Interviewer: What surface does the binder cover on this target, a polymerase nucleotidyl transferase domain-containing protein from Actinomycetes?

The target sequence is: MPSVVSLDHEAISRVAERHGVAELSLFGSAAAGTSHHNSDVDSLVDFLPDRPDPLEDFCALRDDLSRILERDVDLVVKRAIRNPYFRDSALAQAEVVYVADV

The starting nanobody, numbered sequentially rather than by an antibody scheme, is: EVQLVESGGGLVQPGGSLTLSCAASGFTLDNSPVAWYRQAPGKKRELVAGIYEDGSLRYMDSVKGRFTISRDNAKNSVYLQMNSLRAEDTAVYYCATLYHDDYHSPVVWGQGTLVTVSS

A model of the two together, with the target as the first chain:
């Protein structure tokens, strides 16, 4: 049974825009609104350049996504991933849910 | 064990200088973003300065030209050089980083170092 809170794309877009997100992707279970216990990562984010407080952006986005998805969210900055095996695996599984207007 | 430890705080007269350091242990900072925050009694914590993954720097307006953030990866440390100190710079200073390992991005905070600027 999916514990599906339908993805509230408007809420996701609003919090992503508020925190200066360039691109946000969710993993399959997070994108479908179901929880999983085998992955420590639910979402990938890149932020727009020149953010005045990027650590605050990260923490606030994580908290806001947890509220929207109704679970703890493990958020990772995509461009900061150093392990190429993990990066390739994560990119293959993630679904883009927000891209900033250029 | 993953830690950040601040040091270099103290009592200094207006116009003086201090160097704060933020040393990481249990992990390597590399190009991880590091920021200095400060909190004075009764006030909200505020961003003072940050060094970002691409090497870019950020400063709050009131410290521009007086404070310089820098990174020394050989010492696994970030520094905040504070010159021309003023009474309003009095606060506890904290460093924080967004540390990445293979599967997590925890935010790591130091415990703080007190800077007092007083005549």
């Amino acid at each position: 049974m999916p514990s599906v809170v339908s993805l509230d794309h408007e809420a996701i877009s609003r919090v992503a825009e508020r925190h200066g997100v360039a691109e946000l992707s969710l993993f399959g279970s997070a994108a479908a609104g179901t929880s999983h216990h085998n992955s420590d990562v639910d979402s990938l984010v890149d932020f727009l350049p020149d953010r005045p407080d990027p650590l605050e952006d990260f923490c606030a986005l994580r908290d806001d996504l947890s509220r929207i998805l109704e679970r703890d969210v493990d958020l990772v900055v995509k461009r900061a991933i150093r392990n190429p095996y993990f990066r390739d695996s994560a990119l293959a599984q993630a679904e883009v849910v927000y891209v900033a207007d250029v | 064990e993953v830690q950040l430890v601040e040091s270099g705080g103290g009592l200094v007269q207006p116009g003086g200088s201090l160097t704060l350091s933020c040393a990481a242990s249990g992990f390597t900072l590399d190009n991880s973003p590091v920021a200095w925050y400060r909190q004075a009694p009764g006030k909200k914590r505020e961003l003072v300065a940050g060094i970002y993954e691409d090497g870019s720097l950020r400063y709050m307006d009131s410290v521009k030209g007086r404070f310089t953030i820098s990174r020394d990866n050989a010492k696994n440390s970030v520094y905040l050089q504070m010159n021309s100190l003023r009474a309003e710079d009095t606060a506890v200073y904290y460093c924080a980083t967004l540390y990445h390992d293979d599967y997590h991005s925890p935010v790591v905070w130091g415990q703080g170092t007190l800077v007092t600027v007083s005549s």

Designer: It covers a hydrophobic patch formed by target Pro54, Leu55, Phe58 and Val77, with Asp50 and Asp53 on one flank and Arg82, Asn83 and Phe86 on another. Every structure and binding effect we discuss is computed, not measured.

Interviewer: What comes of arginine in place of Tyr52, isoleucine in place of Leu98 and asparagine in place of His100?

Designer: That mutant is a poorer predicted binder than the start. The original residues rest against target Pro54, Phe58, and Val77 with Ala80, respectively. The mutant cannot be placed reliably, so no single change takes the blame.

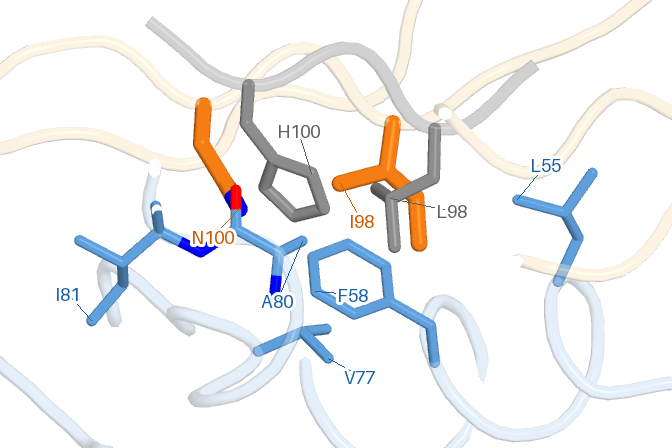
Asparagine in place of His100 and isoleucine in place of Leu98 near target Phe58, Val77 and Ala80, with old side chains gray, new ones orange and target residues blue. Dashes in these pictures mark polar contacts in a single prediction; the text goes by what most predictions agree on, which may be fewer bonds.

Interviewer: And aspartate in place of Ser32, with glutamine in place of Arg58?

Designer: The calculation disfavors the pair. Binder Ser32 has no lasting contact, while Arg58 forms a salt bridge with target Asp50 and a hydrogen bond to the Arg51 backbone. Glutamine lacks that charge, but the new binding geometry is too uncertain to explain the result.

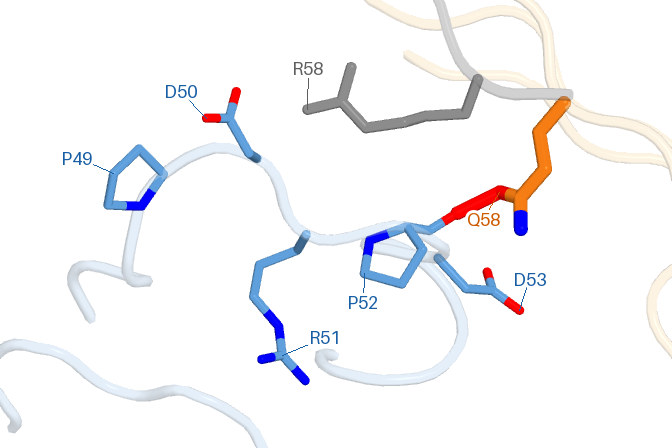
Glutamine in place of Arg58, near target Asp50 and Arg51.

Interviewer: What about tyrosine in place of Arg58, isoleucine in place of His104 and alanine in place of Pro106?

Designer: This is a far better predicted binder and becomes the incumbent, the design to beat. The Asp50 salt bridge goes, and binder Tyr58 only grazes target Pro52. Ile104 loses histidine's faint touch on target Asp74, and Ala106 brushes target Phe58.

Elsewhere, binder Tyr52 and Ser105 gain hydrogen bonds to the backbones of target Pro52 and Val77, and Leu98 reaches target Leu55. Removing proline may let CDR3 settle differently, though the changes share the credit.

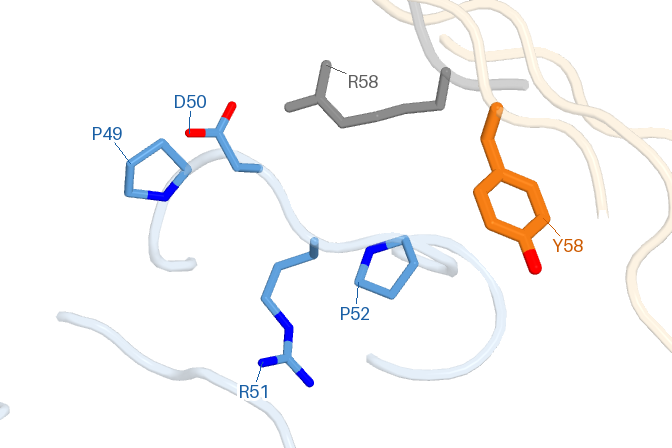
Tyrosine in place of Arg58, near target Asp50 and Pro52.

Interviewer: On that incumbent, how do phenylalanine in place of Ala96 and methionine in place of Ala106 fare?

Designer: They are predicted to destabilize the complex greatly. The alanines lightly touch target Leu55 and Phe58, respectively. Larger groups may not fit, but no dependable model of the mutant shows this.

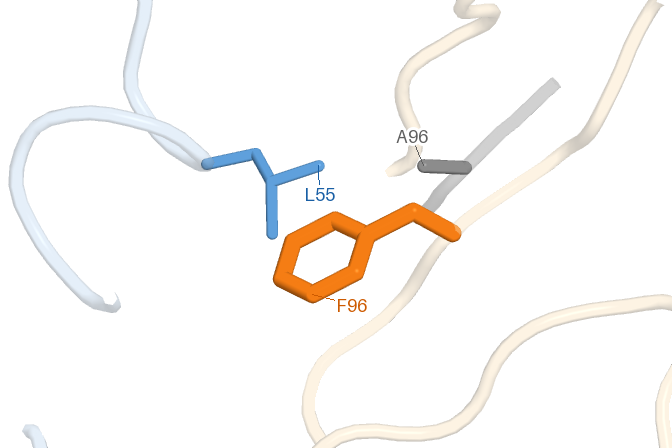
Phenylalanine in place of Ala96, near target Leu55.

Interviewer: Isoleucine in place of Pro33, with asparagine in place of His100?

Designer: Predicted binding is about level, so the incumbent stays. Ile33 adds target Pro54 to proline's contact with Leu55. Asn100 keeps target Ala80 but loses Val77, and binder Leu98 leaves target Leu55. Gains and losses may cancel.

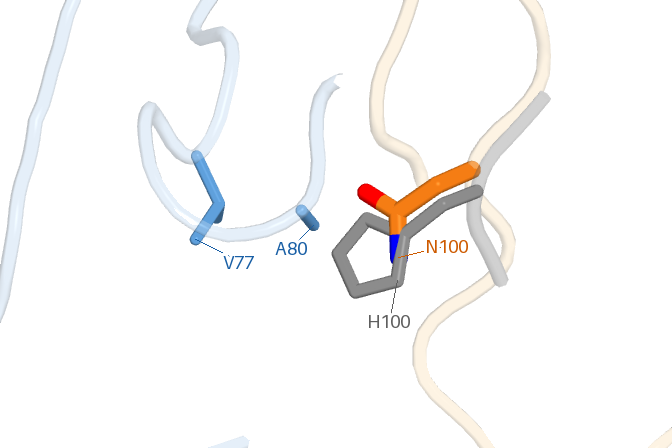
Asparagine in place of His100, near target Val77 and Ala80.

Interviewer: What does tryptophan in place of Leu98 do?

Designer: It is computed to be highly unfavorable. Leucine lies against target Leu55 and Phe58, and tryptophan adds Pro54 and Val77, yet binder Pro33 loses its hold on Leu55. The ring may crowd the central patch, at a cost that new polar contacts with target Arg82 and Asn83 do not repay.

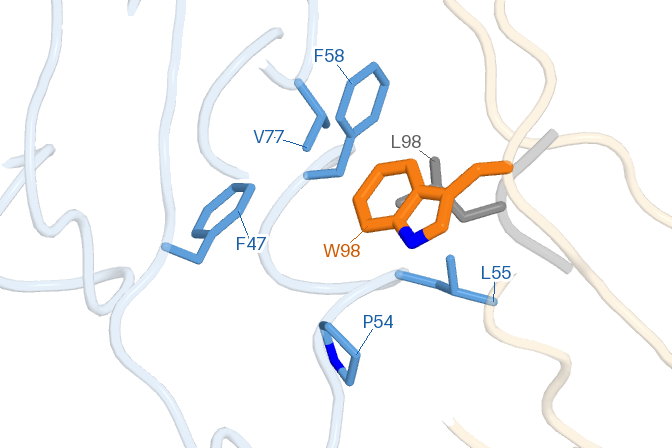
Tryptophan in place of Leu98, near target Pro54, Leu55, Phe58 and Val77.

Interviewer: And phenylalanine in place of His100, with lysine in place of Asp102?

Designer: That is a far poorer predicted binder. Phe100 keeps target Ala80 and trades Val77 for Ile81 and Phe86, while Lys102 only skims target Asn83, where aspartate sits snugly. Binder Asp30 gains a salt bridge to target Arg82, but binder Arg45 loses one to Glu56, and Leu98 leaves target Leu55. Either change could be shifting the interface.

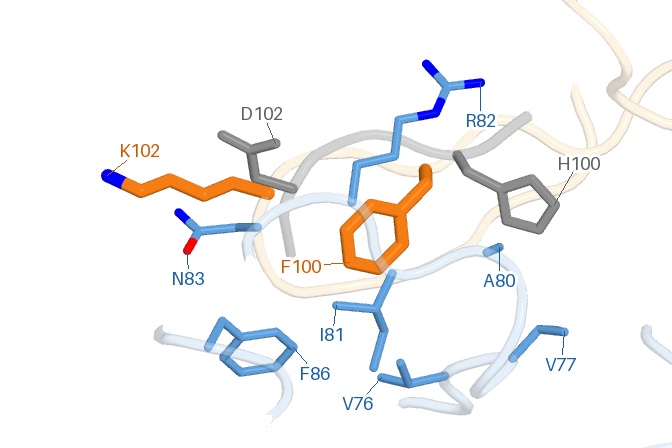
Phenylalanine in place of His100 and lysine in place of Asp102, near target Ala80, Asn83 and Phe86.

Interviewer: Suppose phenylalanine in place of His100 comes with tryptophan in place of Tyr103 and valine in place of Ala106?

Designer: The calculation strongly disfavors it. These positions keep their target partners: Val77 and Ala80, Phe86, and marginally Phe58. Binder Asp102 even gains a hydrogen bond to target Asn83, so the contacts do not explain the loss.

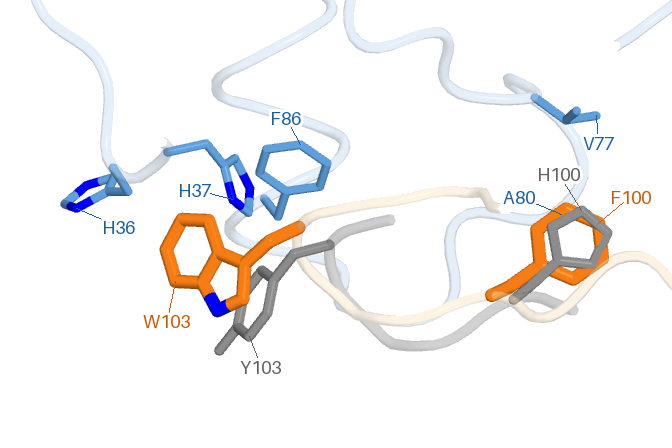
Tryptophan in place of Tyr103 and phenylalanine in place of His100, near target Val77, Ala80 and Phe86.

Interviewer: How about tyrosine in place of Leu98?

Designer: It is predicted to destabilize the complex severely. Tyrosine retains target Leu55 and Phe58 and hydrogen-bonds to the Pro54 backbone, but binder Pro33 again loses Leu55. As with tryptophan, an aromatic ring seems to displace a neighbor.

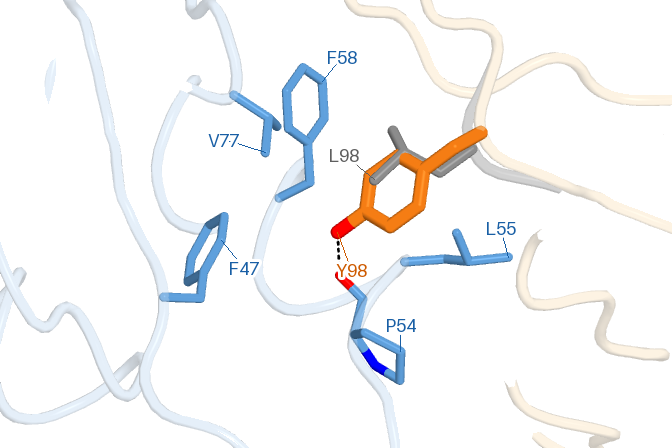
Tyrosine in place of Leu98, near target Pro54, Leu55 and Phe58.

Interviewer: And tryptophan in place of Tyr103 alone?

Designer: It is computed to be roughly neutral and is not kept. The larger ring extends from target Phe86 to Phe27 and Ala90, and binder Asp102 also meets Phe86, but binder Val107 loses target Phe58. Extra contact at the edge may be offset centrally.

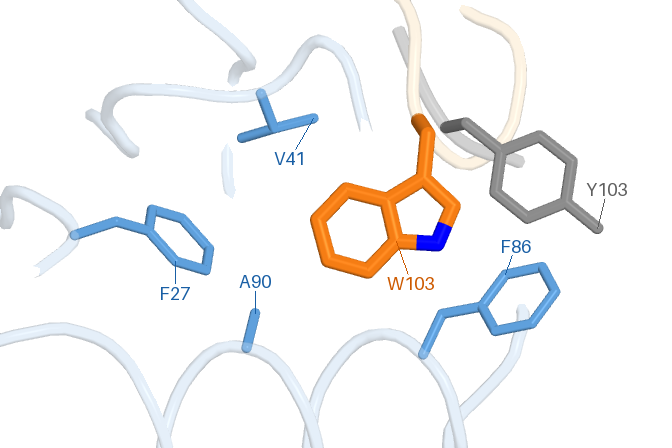
Tryptophan in place of Tyr103, near target Phe27, Phe86 and Ala90.

Interviewer: Phenylalanine in place of Tyr52, threonine in place of Leu57 and glutamate in place of Ala106?

Designer: Together they make a poorer predicted binder. Phe52 sits against target Pro52 and Pro54 but lacks the hydroxyl for tyrosine's backbone hydrogen bond. Binder position 57 stays out of contact, Glu106 brings a charge beside target Phe58, and binder Arg45 loses its salt bridge. Several of these could contribute.

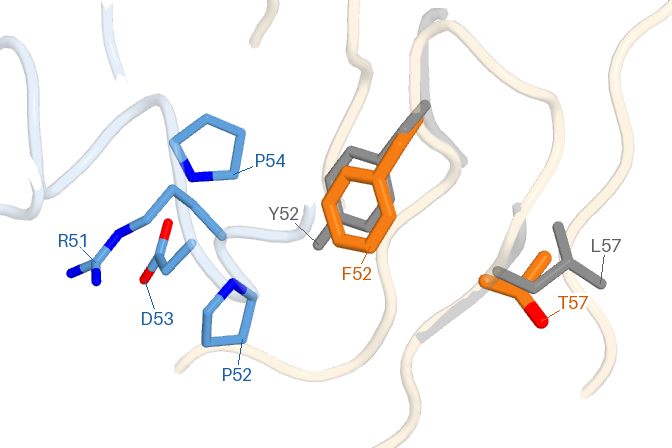
Phenylalanine in place of Tyr52 and threonine in place of Leu57, with target Pro52 and Pro54.

Interviewer: What of alanine in place of Tyr58, with arginine in place of Ser105?

Designer: The pair is computed to be very unfavorable. Binder Tyr58 only grazes target Pro52, whereas Ser105 nestles against target Phe58 and Val76 and bonds to the Val77 backbone. Arginine may be too long for that niche, though the mutant's placement is unresolved.

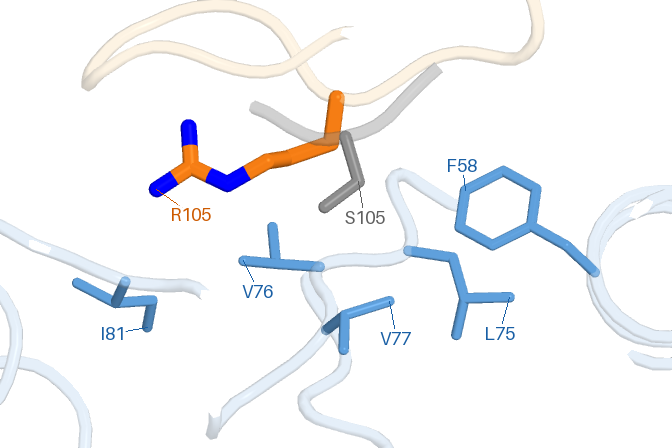
Arginine in place of Ser105, laid onto the earlier design's pose near target Phe58, Val76 and Val77.

Interviewer: And leucine in place of Ser32?

Designer: Predicted binding is essentially unchanged, and the incumbent stands. Neither side chain at this CDR1 position steadily engages the target. Binder Arg45 loses its salt bridge to target Glu56 without evident cost.

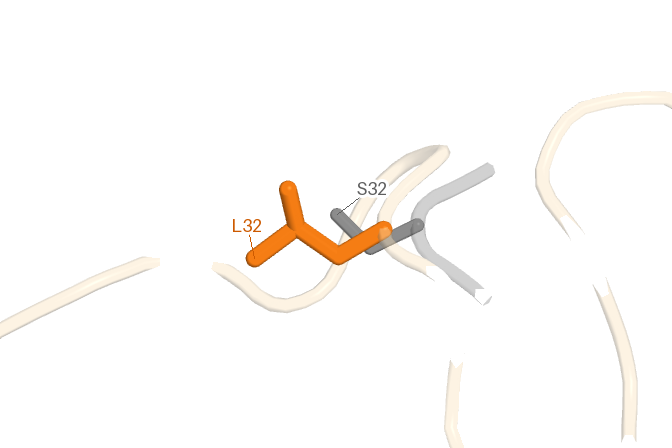
Leucine in place of Ser32, with no target residue close enough to draw.

Interviewer: What does threonine in place of Pro33 do?

Designer: The calculation favors it, making this mutant the incumbent. Both residues lean on target Leu55, so the contacts offer no explanation. Threonine might relax the CDR1 backbone while preserving the packing.

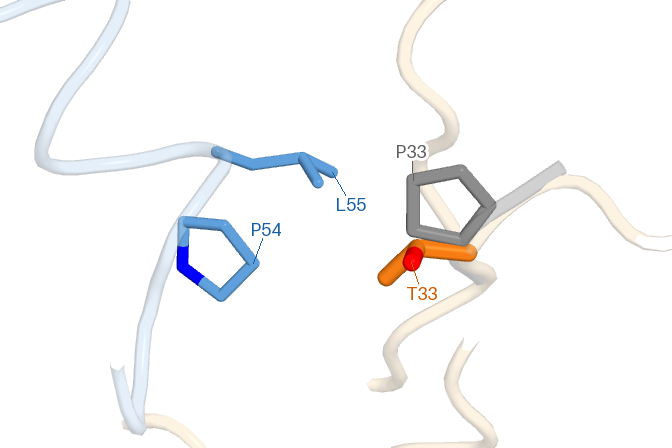
Threonine in place of Pro33, near target Pro54 and Leu55.

Interviewer: Arginine in place of Ser105, with phenylalanine in place of Val107?

Designer: This is a much poorer predicted binder. In the incumbent, Ser105 bonds to the backbone of target Val77, and Val107 fits against target Leu55, Phe58 and Cys59. No trustworthy arrangement emerges for the mutant. Crowding is plausible, but arginine again comes with another change.

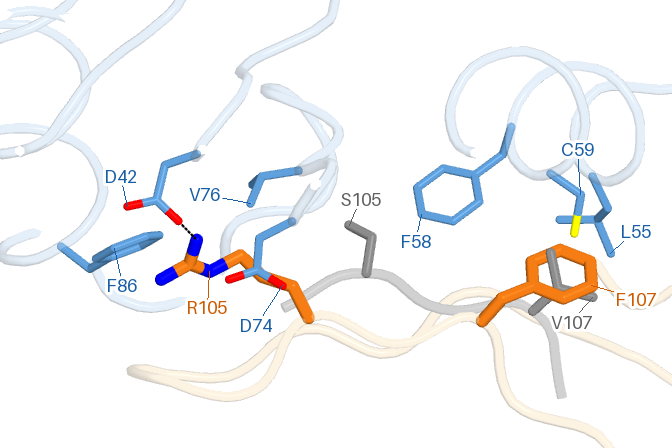
Arginine in place of Ser105 and phenylalanine in place of Val107, near target Leu55, Phe58 and Cys59.

Interviewer: How does glutamine in place of Leu98 fare?

Designer: The calculation has no clear preference, so leucine stays. Both meet target Phe58. Set beside tryptophan and tyrosine, this suggests that size and flexibility matter more here than strict hydrophobicity.

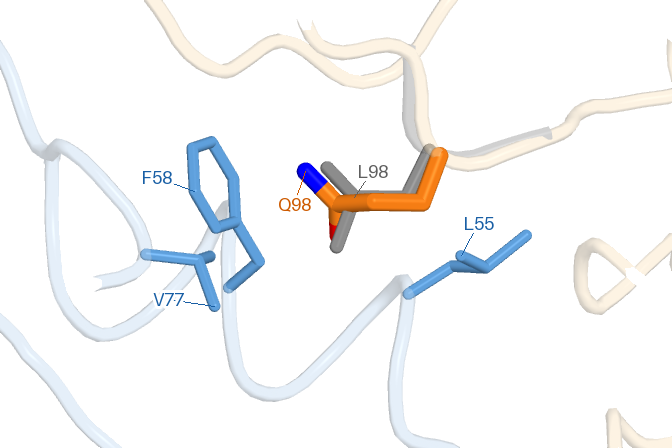
Glutamine in place of Leu98, near target Leu55, Phe58 and Val77.

Interviewer: And arginine in place of Tyr52, with glycine in place of Asp101?

Designer: They are predicted to stabilize the complex, and both are kept. Arg52 exchanges tyrosine's contacts with target Pro52 and Pro54 for contact with Asp50 and a hydrogen bond to the Arg51 backbone. Binder Thr33 now reaches target Pro54, and binder Tyr58 covers both prolines. Binder position 101 has no steady contact either way, while Asp102 leaves target Asn83. Arginine may suit this acidic loop, but glycine could also help by freeing CDR3.

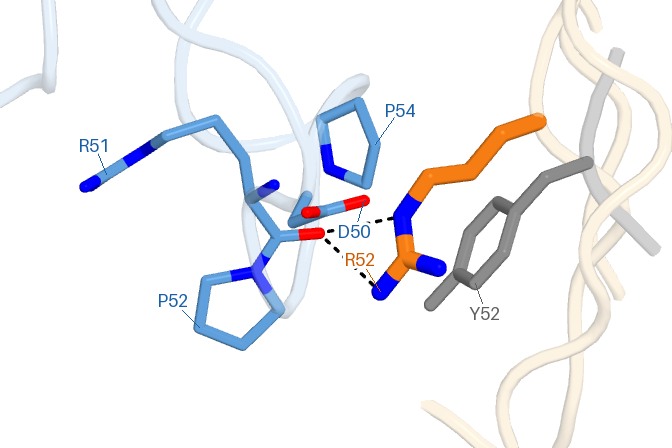
Arginine in place of Tyr52, near target Asp50, Arg51, Pro52 and Pro54.

Interviewer: Which design is best overall?

Designer: That mutant, a far better predicted binder than the start, with a confidently modelled interface. It carries Thr33, Arg52, Tyr58, Gly101, Ile104 and Ala106.

Its sequence is: EVQLVESGGGLVQPGGSLTLSCAASGFTLDNSTVAWYRQAPGKKRELVAGIREDGSLYYMDSVKGRFTISRDNAKNSVYLQMNSLRAEDTAVYYCATLYHGDYISAVVWGQGTLVTVSS

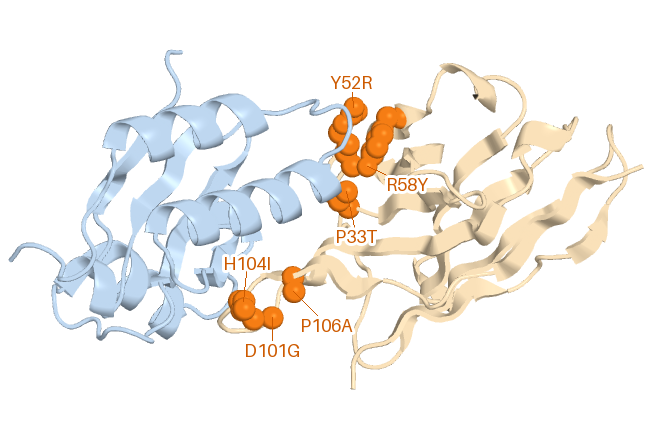
The whole final complex, with the target pale blue, the binder pale orange and side chains that differ from the start as orange spheres.

Interviewer: What does this target want from a binder?

Designer: The predictions favor modest side chains over target Leu55 and Phe58, namely binder Thr33, Leu98, Ser105 and Val107, with Ser105 also bonding to the target backbone at Leu75 and Val77. Along target Asp50 to Pro54, the favored design uses Arg52 for a backbone hydrogen bond, Tyr58 against the prolines, and framework Tyr37 and Leu47 against Asp53. Elsewhere, binder His100 covers target Val77 and Ala80, an aromatic ring at binder 103 meets target Phe86, and binder Asp30 and Glu53 pair with target Arg82 and Arg79.

The predictions argue against large aromatics at binder 98. Less certainly, since those changes come in combinations, they disfavor added bulk at 96 and 105 through 107, and phenylalanine at 100. On this patch, they favor side chains that leave their neighbors room to pack.